The target is a GAF domain-containing protein from Phyllobacteriaceae.

Target sequence: MERLEYPAVLGFAAAGAHDALFALLAERLKASVGFELLTVLVADPSERQLRRIFSTDETAYPLGLADKVEPSAWFEQLFTRREPIVANNRREIALWLPDYDGFEGTDLGSLLNCPIVAADRTIAILNLTDRPGQYGPEAPVRVAPETALCAMAVSTYLSGNENSRQD

Starting minibinder sequence: MKFTEEELKFFREQLEKSPDFSVTVFVPKDDPEAYRRVREEVREVLEEVYLAIAAEKRVRDEDGEFVAYRISAKLN

Co-folded model of the target and the binder:
């Protein structure tokens, strides 16, 4: 299914070029490992806040609004160890994210979370989500080239956002 | 060619202000060729946007077991 509602690109219209990087990222990942949902979250570990800056489904997963992140196995894996998470069903997801209800009412049941690391710190998370069983243990290796594109997209977003960060 | 000249100029200007990228590649203990294959793919992707691999760092766990490479890039 194609997302025809123009979600993230208009939200990032200030720079234009980082939107093009996110579009390429989504195109490549759809063609490789596939996904029903792709999102990118920017993180400030010192503030434990997440901001969604790209989503292939803005109706269900809108841009903006930072979620507060509690200490968790999920946080430890992505921010302390800077290692990816693969979960193939909702039981495995619950081991990483107890009480997570973001997939209620959907057919989503597997995820791949890839930390985007700069200067030895996780600055963003690339999230792929699909039906159960979509992502195996090889998935992080298979998408490593796309994490480089994601790092570039996030970096151009953060540079542009810093120029407009007033209040 | 995936990007316009203006987009590439914008990428260069933003990346000159940004910290280095890094990509963590996880290498299974029994598949050492996976790293070489992925590294070449990462290099190809980076070159599309005028980036080059600048450094590689081995990542080991607390027992000294090699668990990943971290690849960094810079403008070419």
């Amino acid at each position: 299914m194609e997302r025809l509602e123009y979600p993230a690109v208009l939200g990032f219209a200030a720079a234009g070029a980082h939107d093009a990087l996110f579009a390429l990222l989504a195109e490549r990942l759809k063609a490789s490992v596939g996904f029903e949902l792709l999102t990118v979250l920017v993180a400030d570990p010192s503030e434990r806040q997440l901001r969604r800056i790209f989503s292939t489904d803005e109706t269900a997963y809108p841009l903006g609004l930072a979620d507060k992140v509690e200490p968790s196995a999920w946080f430890e894996q992505l921010f302390t160890r800077r290692e990816p998470i693969v979960a193939n069903n909702r039981r495995e997801i619950a081991l990483w994210l107890p009480d997570y209800d973001g997939f209620e009412g959907t057919d989503l049941g597997s995820l791949l979370n890839c930390p985007i690391v700069a200067a030895d710190r996780t600055i963003a998370i690339l999230n792929l989500t699909d039906r159960p069983g979509q992502y195996g243990p090889e998935a992080p290796v298979r998408v490593a080239p796309e994490t480089a594109l994601c790092a570039m997209a996030v970096s151009t977003y953060l540079s542009g956002n810093e120029n407009s960060r007033q209040d | 060619m995936k990007f316009t000249e203006e987009e590439l100029k914008f990428f260069r200007e933003q990346l000159e202000k940004s910290p280095d990228f890094s990509v963590t590649v996880f290498v299974p203990k029994d598949d050492p060729e996976a790293y070489r294959r992925v590294r070449e793919e990462v290099r190809e992707v980076l070159e599309e946007v005028y980036l080059a691999i600048a450094a590689e760092k081995r990542v080991r766990d607390e027992d000294g077991e090699f668990v990943a490479y971290r690849i960094s890039a810079k403008l070419n």

All structures and binding effects described here came from computation, and experiments might show something different.

## Variant 1

The binder mutations S22→L, T24→E, L46→M and R70→L had a strongly negative predicted effect. In the starting design, S22 of strand 1 hydrogen-bonded to the backbone of target V117, and R70 of strand 3 formed a salt bridge with target D120. T24 and L46 only grazed target R82 and A148, respectively. Leucine side chains offer neither hydrogen bonds nor charge, which may explain why the variant could not be placed reliably. The starting design remained the incumbent, the best so far.

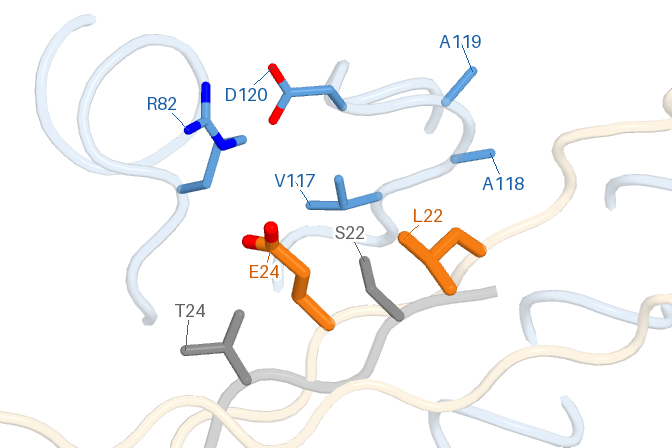
T24→E and S22→L near target R82, V117 and D120, with old side chains gray, new ones orange and target residues blue. These views use one predicted model apiece and draw its polar contacts as dashes; the description keeps to bonds found in a majority of the models.

## Variant 2

For F21→G, S22→D, V23→I and L51→A, the predicted effect was negative, and the set was dropped. Binder F21 had lain against target A151 and M152, V23 against A148, and L51 at the edge of M152. Glycine and alanine removed hydrophobic bulk from this patch, while aspartate added charge where serine had met the target backbone. Any of these could account for the uncertain pose.

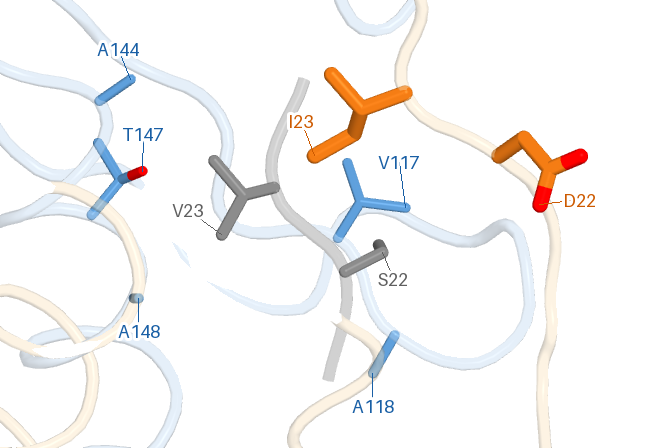
V23→I and S22→D near target V117 and A148, with the variant laid onto the earlier pose.

## Variant 3

Combining E7→M, V23→A, V45→S and L46→F gave a large negative predicted effect. No dependable pose emerged, and the incumbent stood. Binder E7 had touched target A17, V23 had covered A148, and V45 in helix 2 had rested on P145 and L149. Shrinking both valines plausibly weakened nonpolar packing, though phenylalanine might also have crowded the space beside target A148.

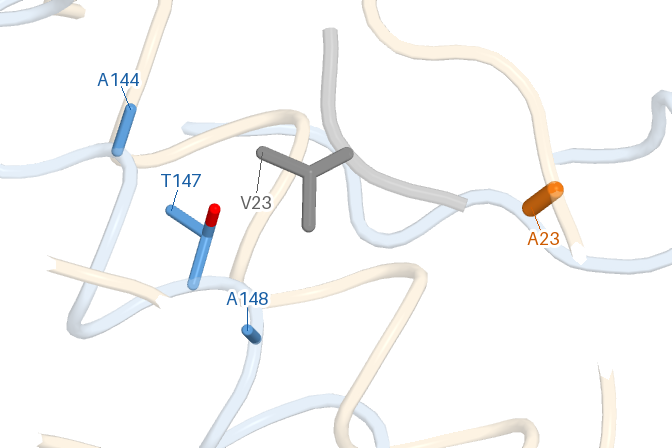
V23→A near target A144, T147 and A148, with the variant superimposed on the earlier pose.

## Variant 4

The single mutation F3→W was negative in its predicted effect and was not kept. From the binder's N-terminal loop, F3 had fitted against target helix residues A20, L21 and L24. The tryptophan variant had no well-defined position on the target, suggesting that the larger indole ring suited this patch less well.

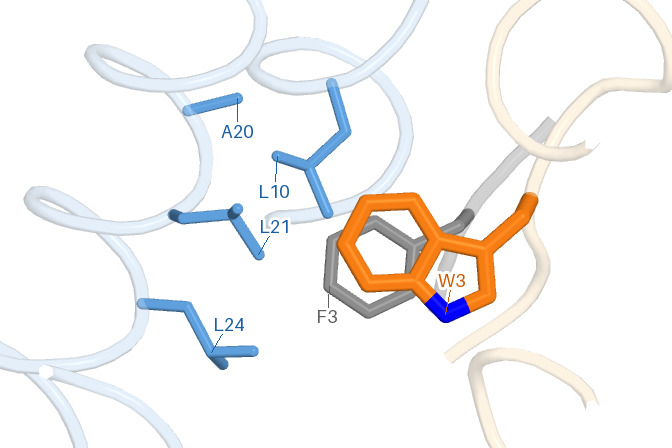
F3→W beside target L10, A20, L21 and L24.

## Variant 5

The predicted effect of E6→S, V23→Y, F26→W and L51→F was strongly positive, making this variant the incumbent. On strand 1, Y23 kept valine's contact with target A148 and extended to A151. W26 retained target P84 and added P140. F51 sat against target M152, which leucine had only brushed, while position 6 had no persistent contact in either form.

The pose shifted, and binder F3 lost touch with target L24. Broad aromatic faces pack well over alanine and proline, a plausible source of the gain, although no mutation was tested alone.

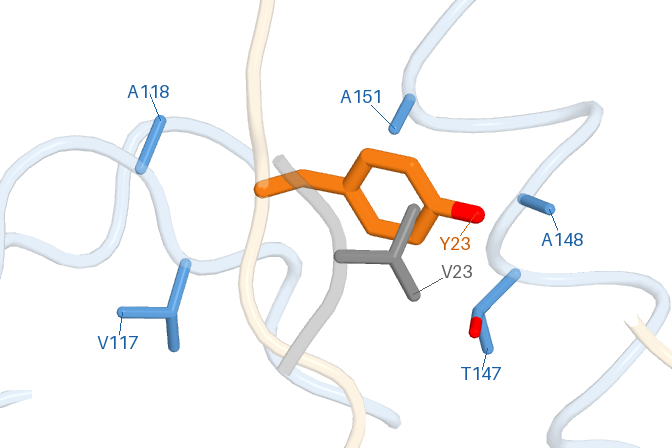
V23→Y near target T147, A148 and A151, with the old binder laid onto the new pose.

## Variant 6

Pairing F66→Y with N76→D produced a strongly negative predicted effect, and the incumbent was retained. Neither F66 in binder strand 3 nor the C-terminal N76 had made lasting contact with the target. The mutations added a hydroxyl and a negative charge, but the contacts did not explain why the pose became unreliable.

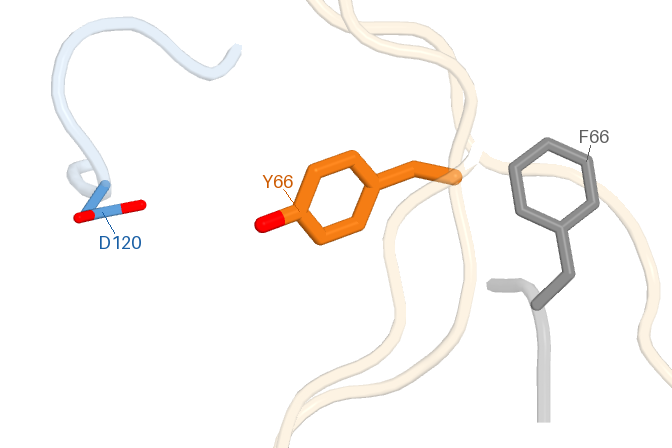
F66→Y near target D120, with the variant placed on the earlier pose.

## Variant 7

S6→L, E41→T, E48→R and F51→L together had a large negative predicted effect and were discarded. In binder helix 2, E41 had leaned on target P145 and E48 had formed a salt bridge with R28. F51 had met target M152, whereas S6 had no regular partner. No trustworthy pose was found. Turning a glutamate into arginine opposite R28 would replace attraction with repulsion, making it a reasonable but unproven suspect.

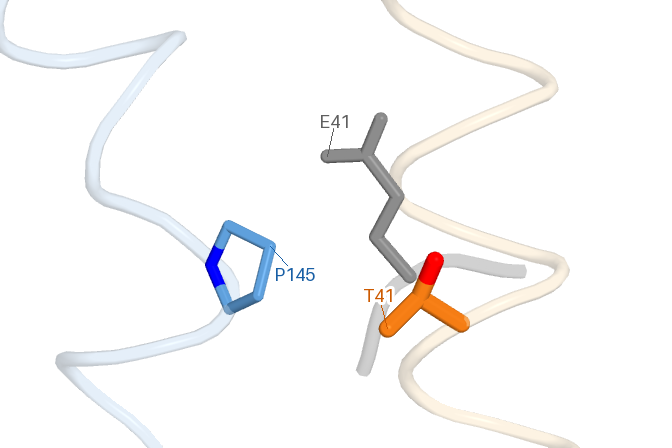
E41→T beside target P145.

## Variant 8

F66→Y was next tested alone, with a strongly negative predicted effect that left the incumbent in place. Binder F66 had no steady target partner to lose, yet the tyrosine variant could not be positioned with confidence. The added hydroxyl was thus enough to unsettle the prediction in this background, for reasons the contacts did not reveal.

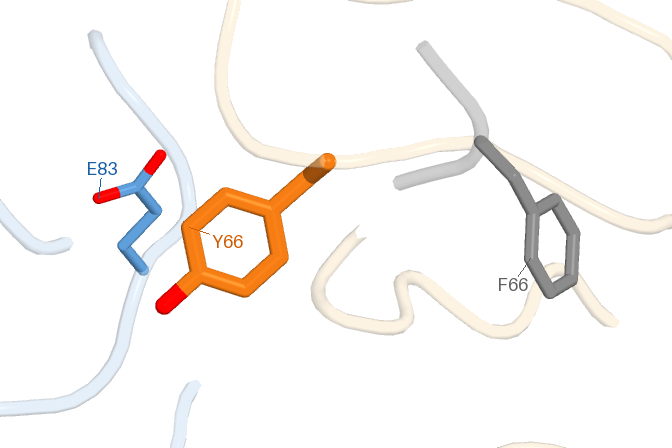
F66→Y near target E83, with the variant overlaid on the earlier pose.

## Variant 9

With V59→P, the predicted effect was strongly negative, so valine stayed. It lay in a binder loop and did not consistently touch the target. Proline restricts the backbone and removes an amide hydrogen, so the poorly defined complex may have reflected strain within the binder.

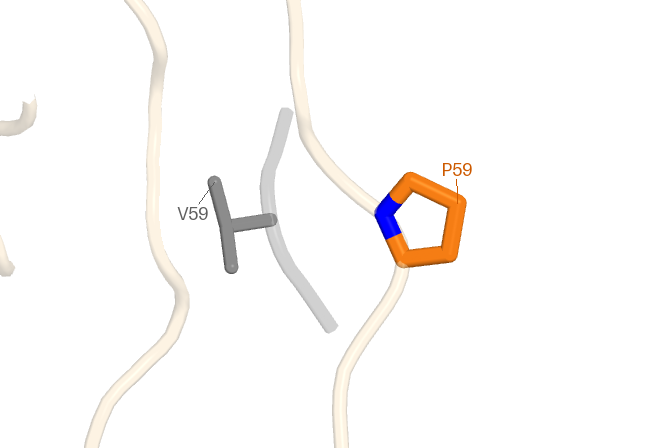
V59→P with the variant laid onto the earlier pose and no target residue close enough to draw.

## Variant 10

L8→K combined with F66→Y had a positive predicted effect, and both entered the incumbent. Unlike the phenylalanine it replaced, Y66 engaged target P84 and P140 and hydrogen-bonded to the backbone of P137, a fitting role for a ring with a polar tip. As the pose shifted, binder V25 reached target V141, binder E41 formed a salt bridge with target R28, and binder V38 left target A144.

Since F66→Y alone had scored poorly on the same background, L8→K in helix 1 made the difference. Neither leucine nor lysine held a target contact there, so its influence was presumably indirect.

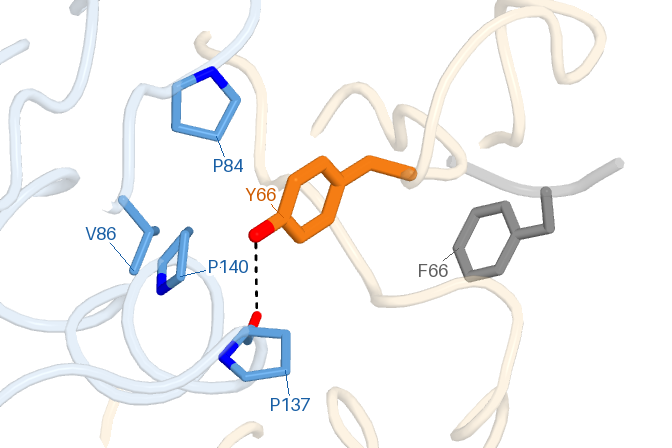
F66→Y near target P84, V86, P137 and P140, with the old binder laid onto the new pose.

## Variant 11

A large negative predicted effect followed F3→P, which was rejected. In the incumbent, binder F3 lay against target L21 and L24. Proline has much less reach and stiffens the loop, and the resulting pose was uncertain. Together with F3→W, this suggested that phenylalanine was about the right size for these leucines.

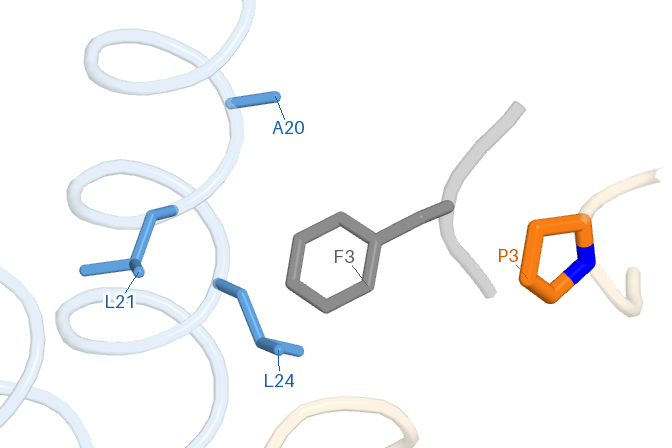
F3→P near target A20, L21 and L24, with the variant set on the earlier pose.

## Variant 12

The mutations L15→W and A34→Y gave a strongly negative predicted effect and were not carried forward. L15 in binder helix 1 had contacted target M152, and A34 in helix 2 had contacted target V141. Both replacements put much larger rings at sites already touching the target. Crowding could explain the lack of a credible pose, though it could not be assigned to either site.

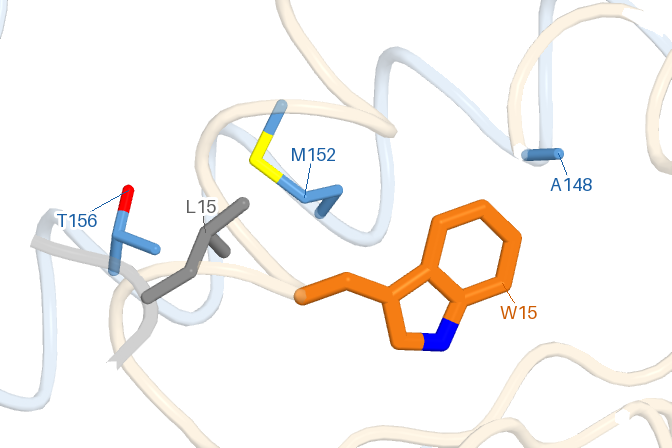
L15→W near target A148, M152 and T156, with the variant superimposed on the earlier pose.

## Variant 13

For F10→K, Y23→I, E41→A and V42→A, the predicted effect was strongly negative, and the incumbent held. Binder F10 had covered target A14 and A17. Y23 had spanned target T147, A148 and A151 while hydrogen-bonding to the backbone of A144. E41 had formed salt bridges with target R28 and R142 and touched P145, and V42 had met A144 and P145. Removing two rings, a hydroxyl, an acidic group and nonpolar bulk probably left too little to fix the binder in place.

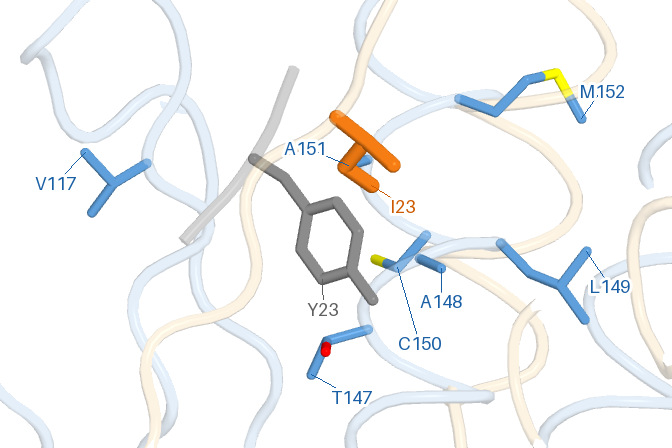
Y23→I near target T147, A148 and A151, with the variant laid onto the earlier pose.

## Variant 14

V27→I and V45→I, each adding one carbon, had a large negative predicted effect and were set aside. V27 in binder strand 1 had just reached target V141, while V45 had sat against target P145 and L149. The complex was no longer modelled reliably. A tight fit at position 45 was one possible cause, but the two mutations were not separated.

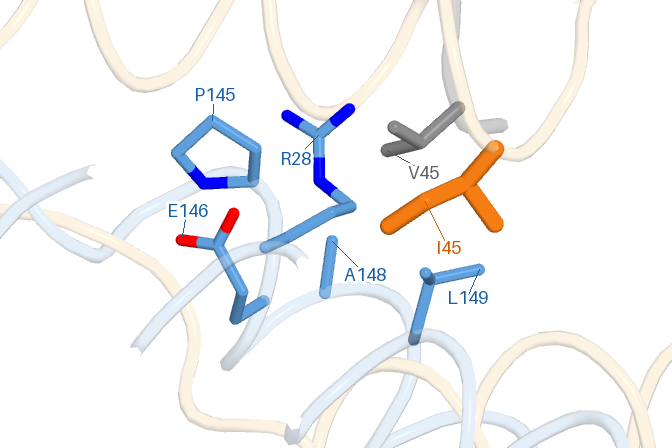
V45→I near target R28, P145 and L149, with the variant overlaid on the earlier pose.

## Variant 15

The predicted effect of E48→Q with F51→L was positive, and the pair joined the incumbent. Binder E48 no longer held its earlier salt bridge with target R28, and the neutral glutamine likewise found no steady partner. Restoring leucine in strand 2 reduced the packing on target M152 to a light touch. These contacts did not explain the gain, but they indicated that a ring at position 51 was dispensable.

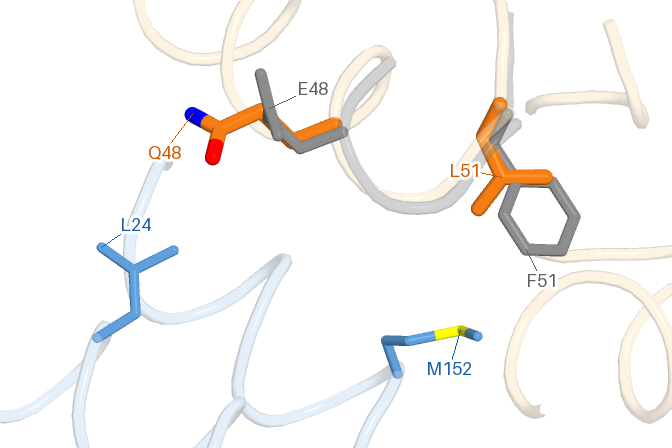
F51→L and E48→Q near target L24 and M152.

## Variant 16

On its own, N76→D had a strongly negative predicted effect, and asparagine was retained. This terminal binder residue had no sustained target contact. Aspartate added negative charge beside the chain's own carboxylate, but nothing at the interface accounted for the doubtful pose.

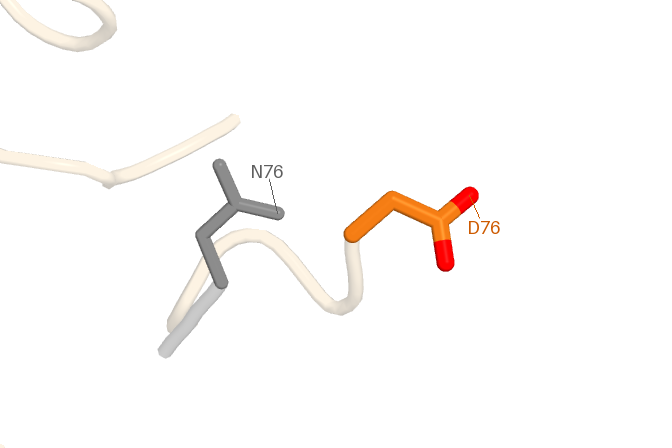
N76→D with the variant placed on the earlier pose and no target residue near enough to show.

## Variant 17

R58→K yielded a positive predicted effect and became part of the incumbent. The exchange preserved a positive charge in binder strand 2, and neither side chain regularly touched the target. Elsewhere, binder Y35 gained contact with target V141. That packing may have helped, though its connection to the mutation was unclear.

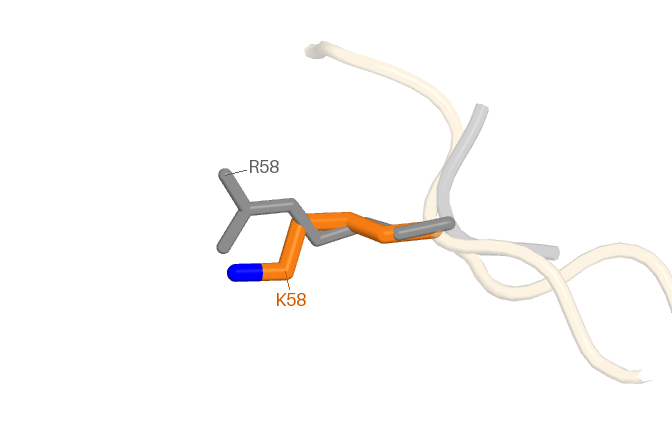
R58→K, with no target residue close enough to draw.

## Variant 18

T24→R with Q48→W had a large negative predicted effect, leaving the incumbent unchanged. Binder T24 had skimmed target V117, and Q48 had skimmed target L24. Both replacements were bulkier, and arginine brought positive charge near target R82. Crowding or repulsion might explain why no convincing pose appeared.

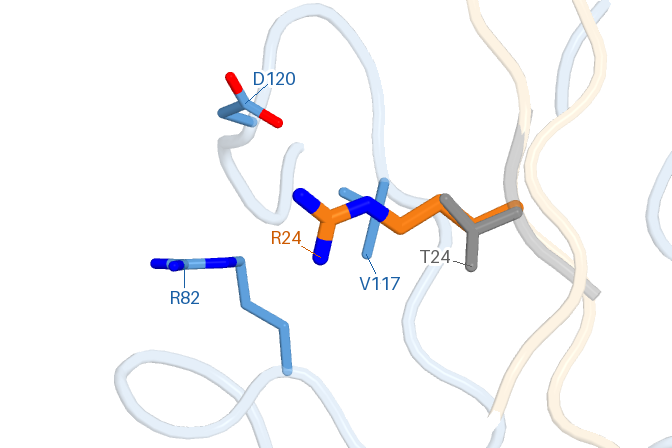
T24→R near target R82, V117 and D120, with the variant laid onto the earlier pose.

## What the predictions favored

Variant 17 was the best design overall, with a confidently modelled interface and a large predicted improvement over the start. It carried E6→S, L8→K, V23→Y, F26→W, E48→Q, R58→K and F66→Y.

Final sequence: MKFTESEKKFFREQLEKSPDFSYTVWVPKDDPEAYRRVREEVREVLEQVYLAIAAEKKVRDEDGEYVAYRISAKLN

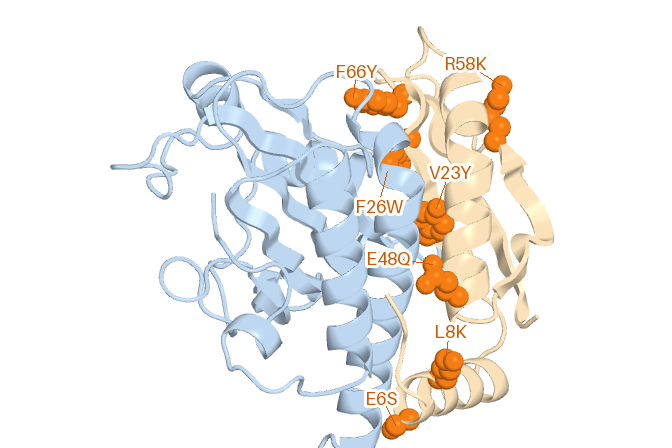
The whole final complex, with the target pale blue, the binder pale orange and side chains that differ from the start as orange spheres.

The predictions favored nonpolar coverage of the target helix running from V141 to T156. Binder Y23 laid its ring over target A148 and A151 and hydrogen-bonded to the backbone of A144. Binder F11, L15, F21 and V49 gathered around target M152, while compact A34, V42 and V45 fitted along target V141, P145 and L149. Two further patches suited aromatics: binder F3, F10 and F11 lined target A17 to L24, and binder W26 and Y66 met the region around target P84. Polar support came from binder Q14 with target T156, and from salt bridges joining binder E41 to target R28 and binder R70 to target D120.

The predictions disfavored tryptophan or proline at binder position 3, proline at 59 and aspartate at 76. Combinations that stripped interface rings, removed salt bridges or enlarged already fitted side chains also fared poorly. Tyrosine at 66 was favored only alongside K8, so the predictions supported keeping that pair together.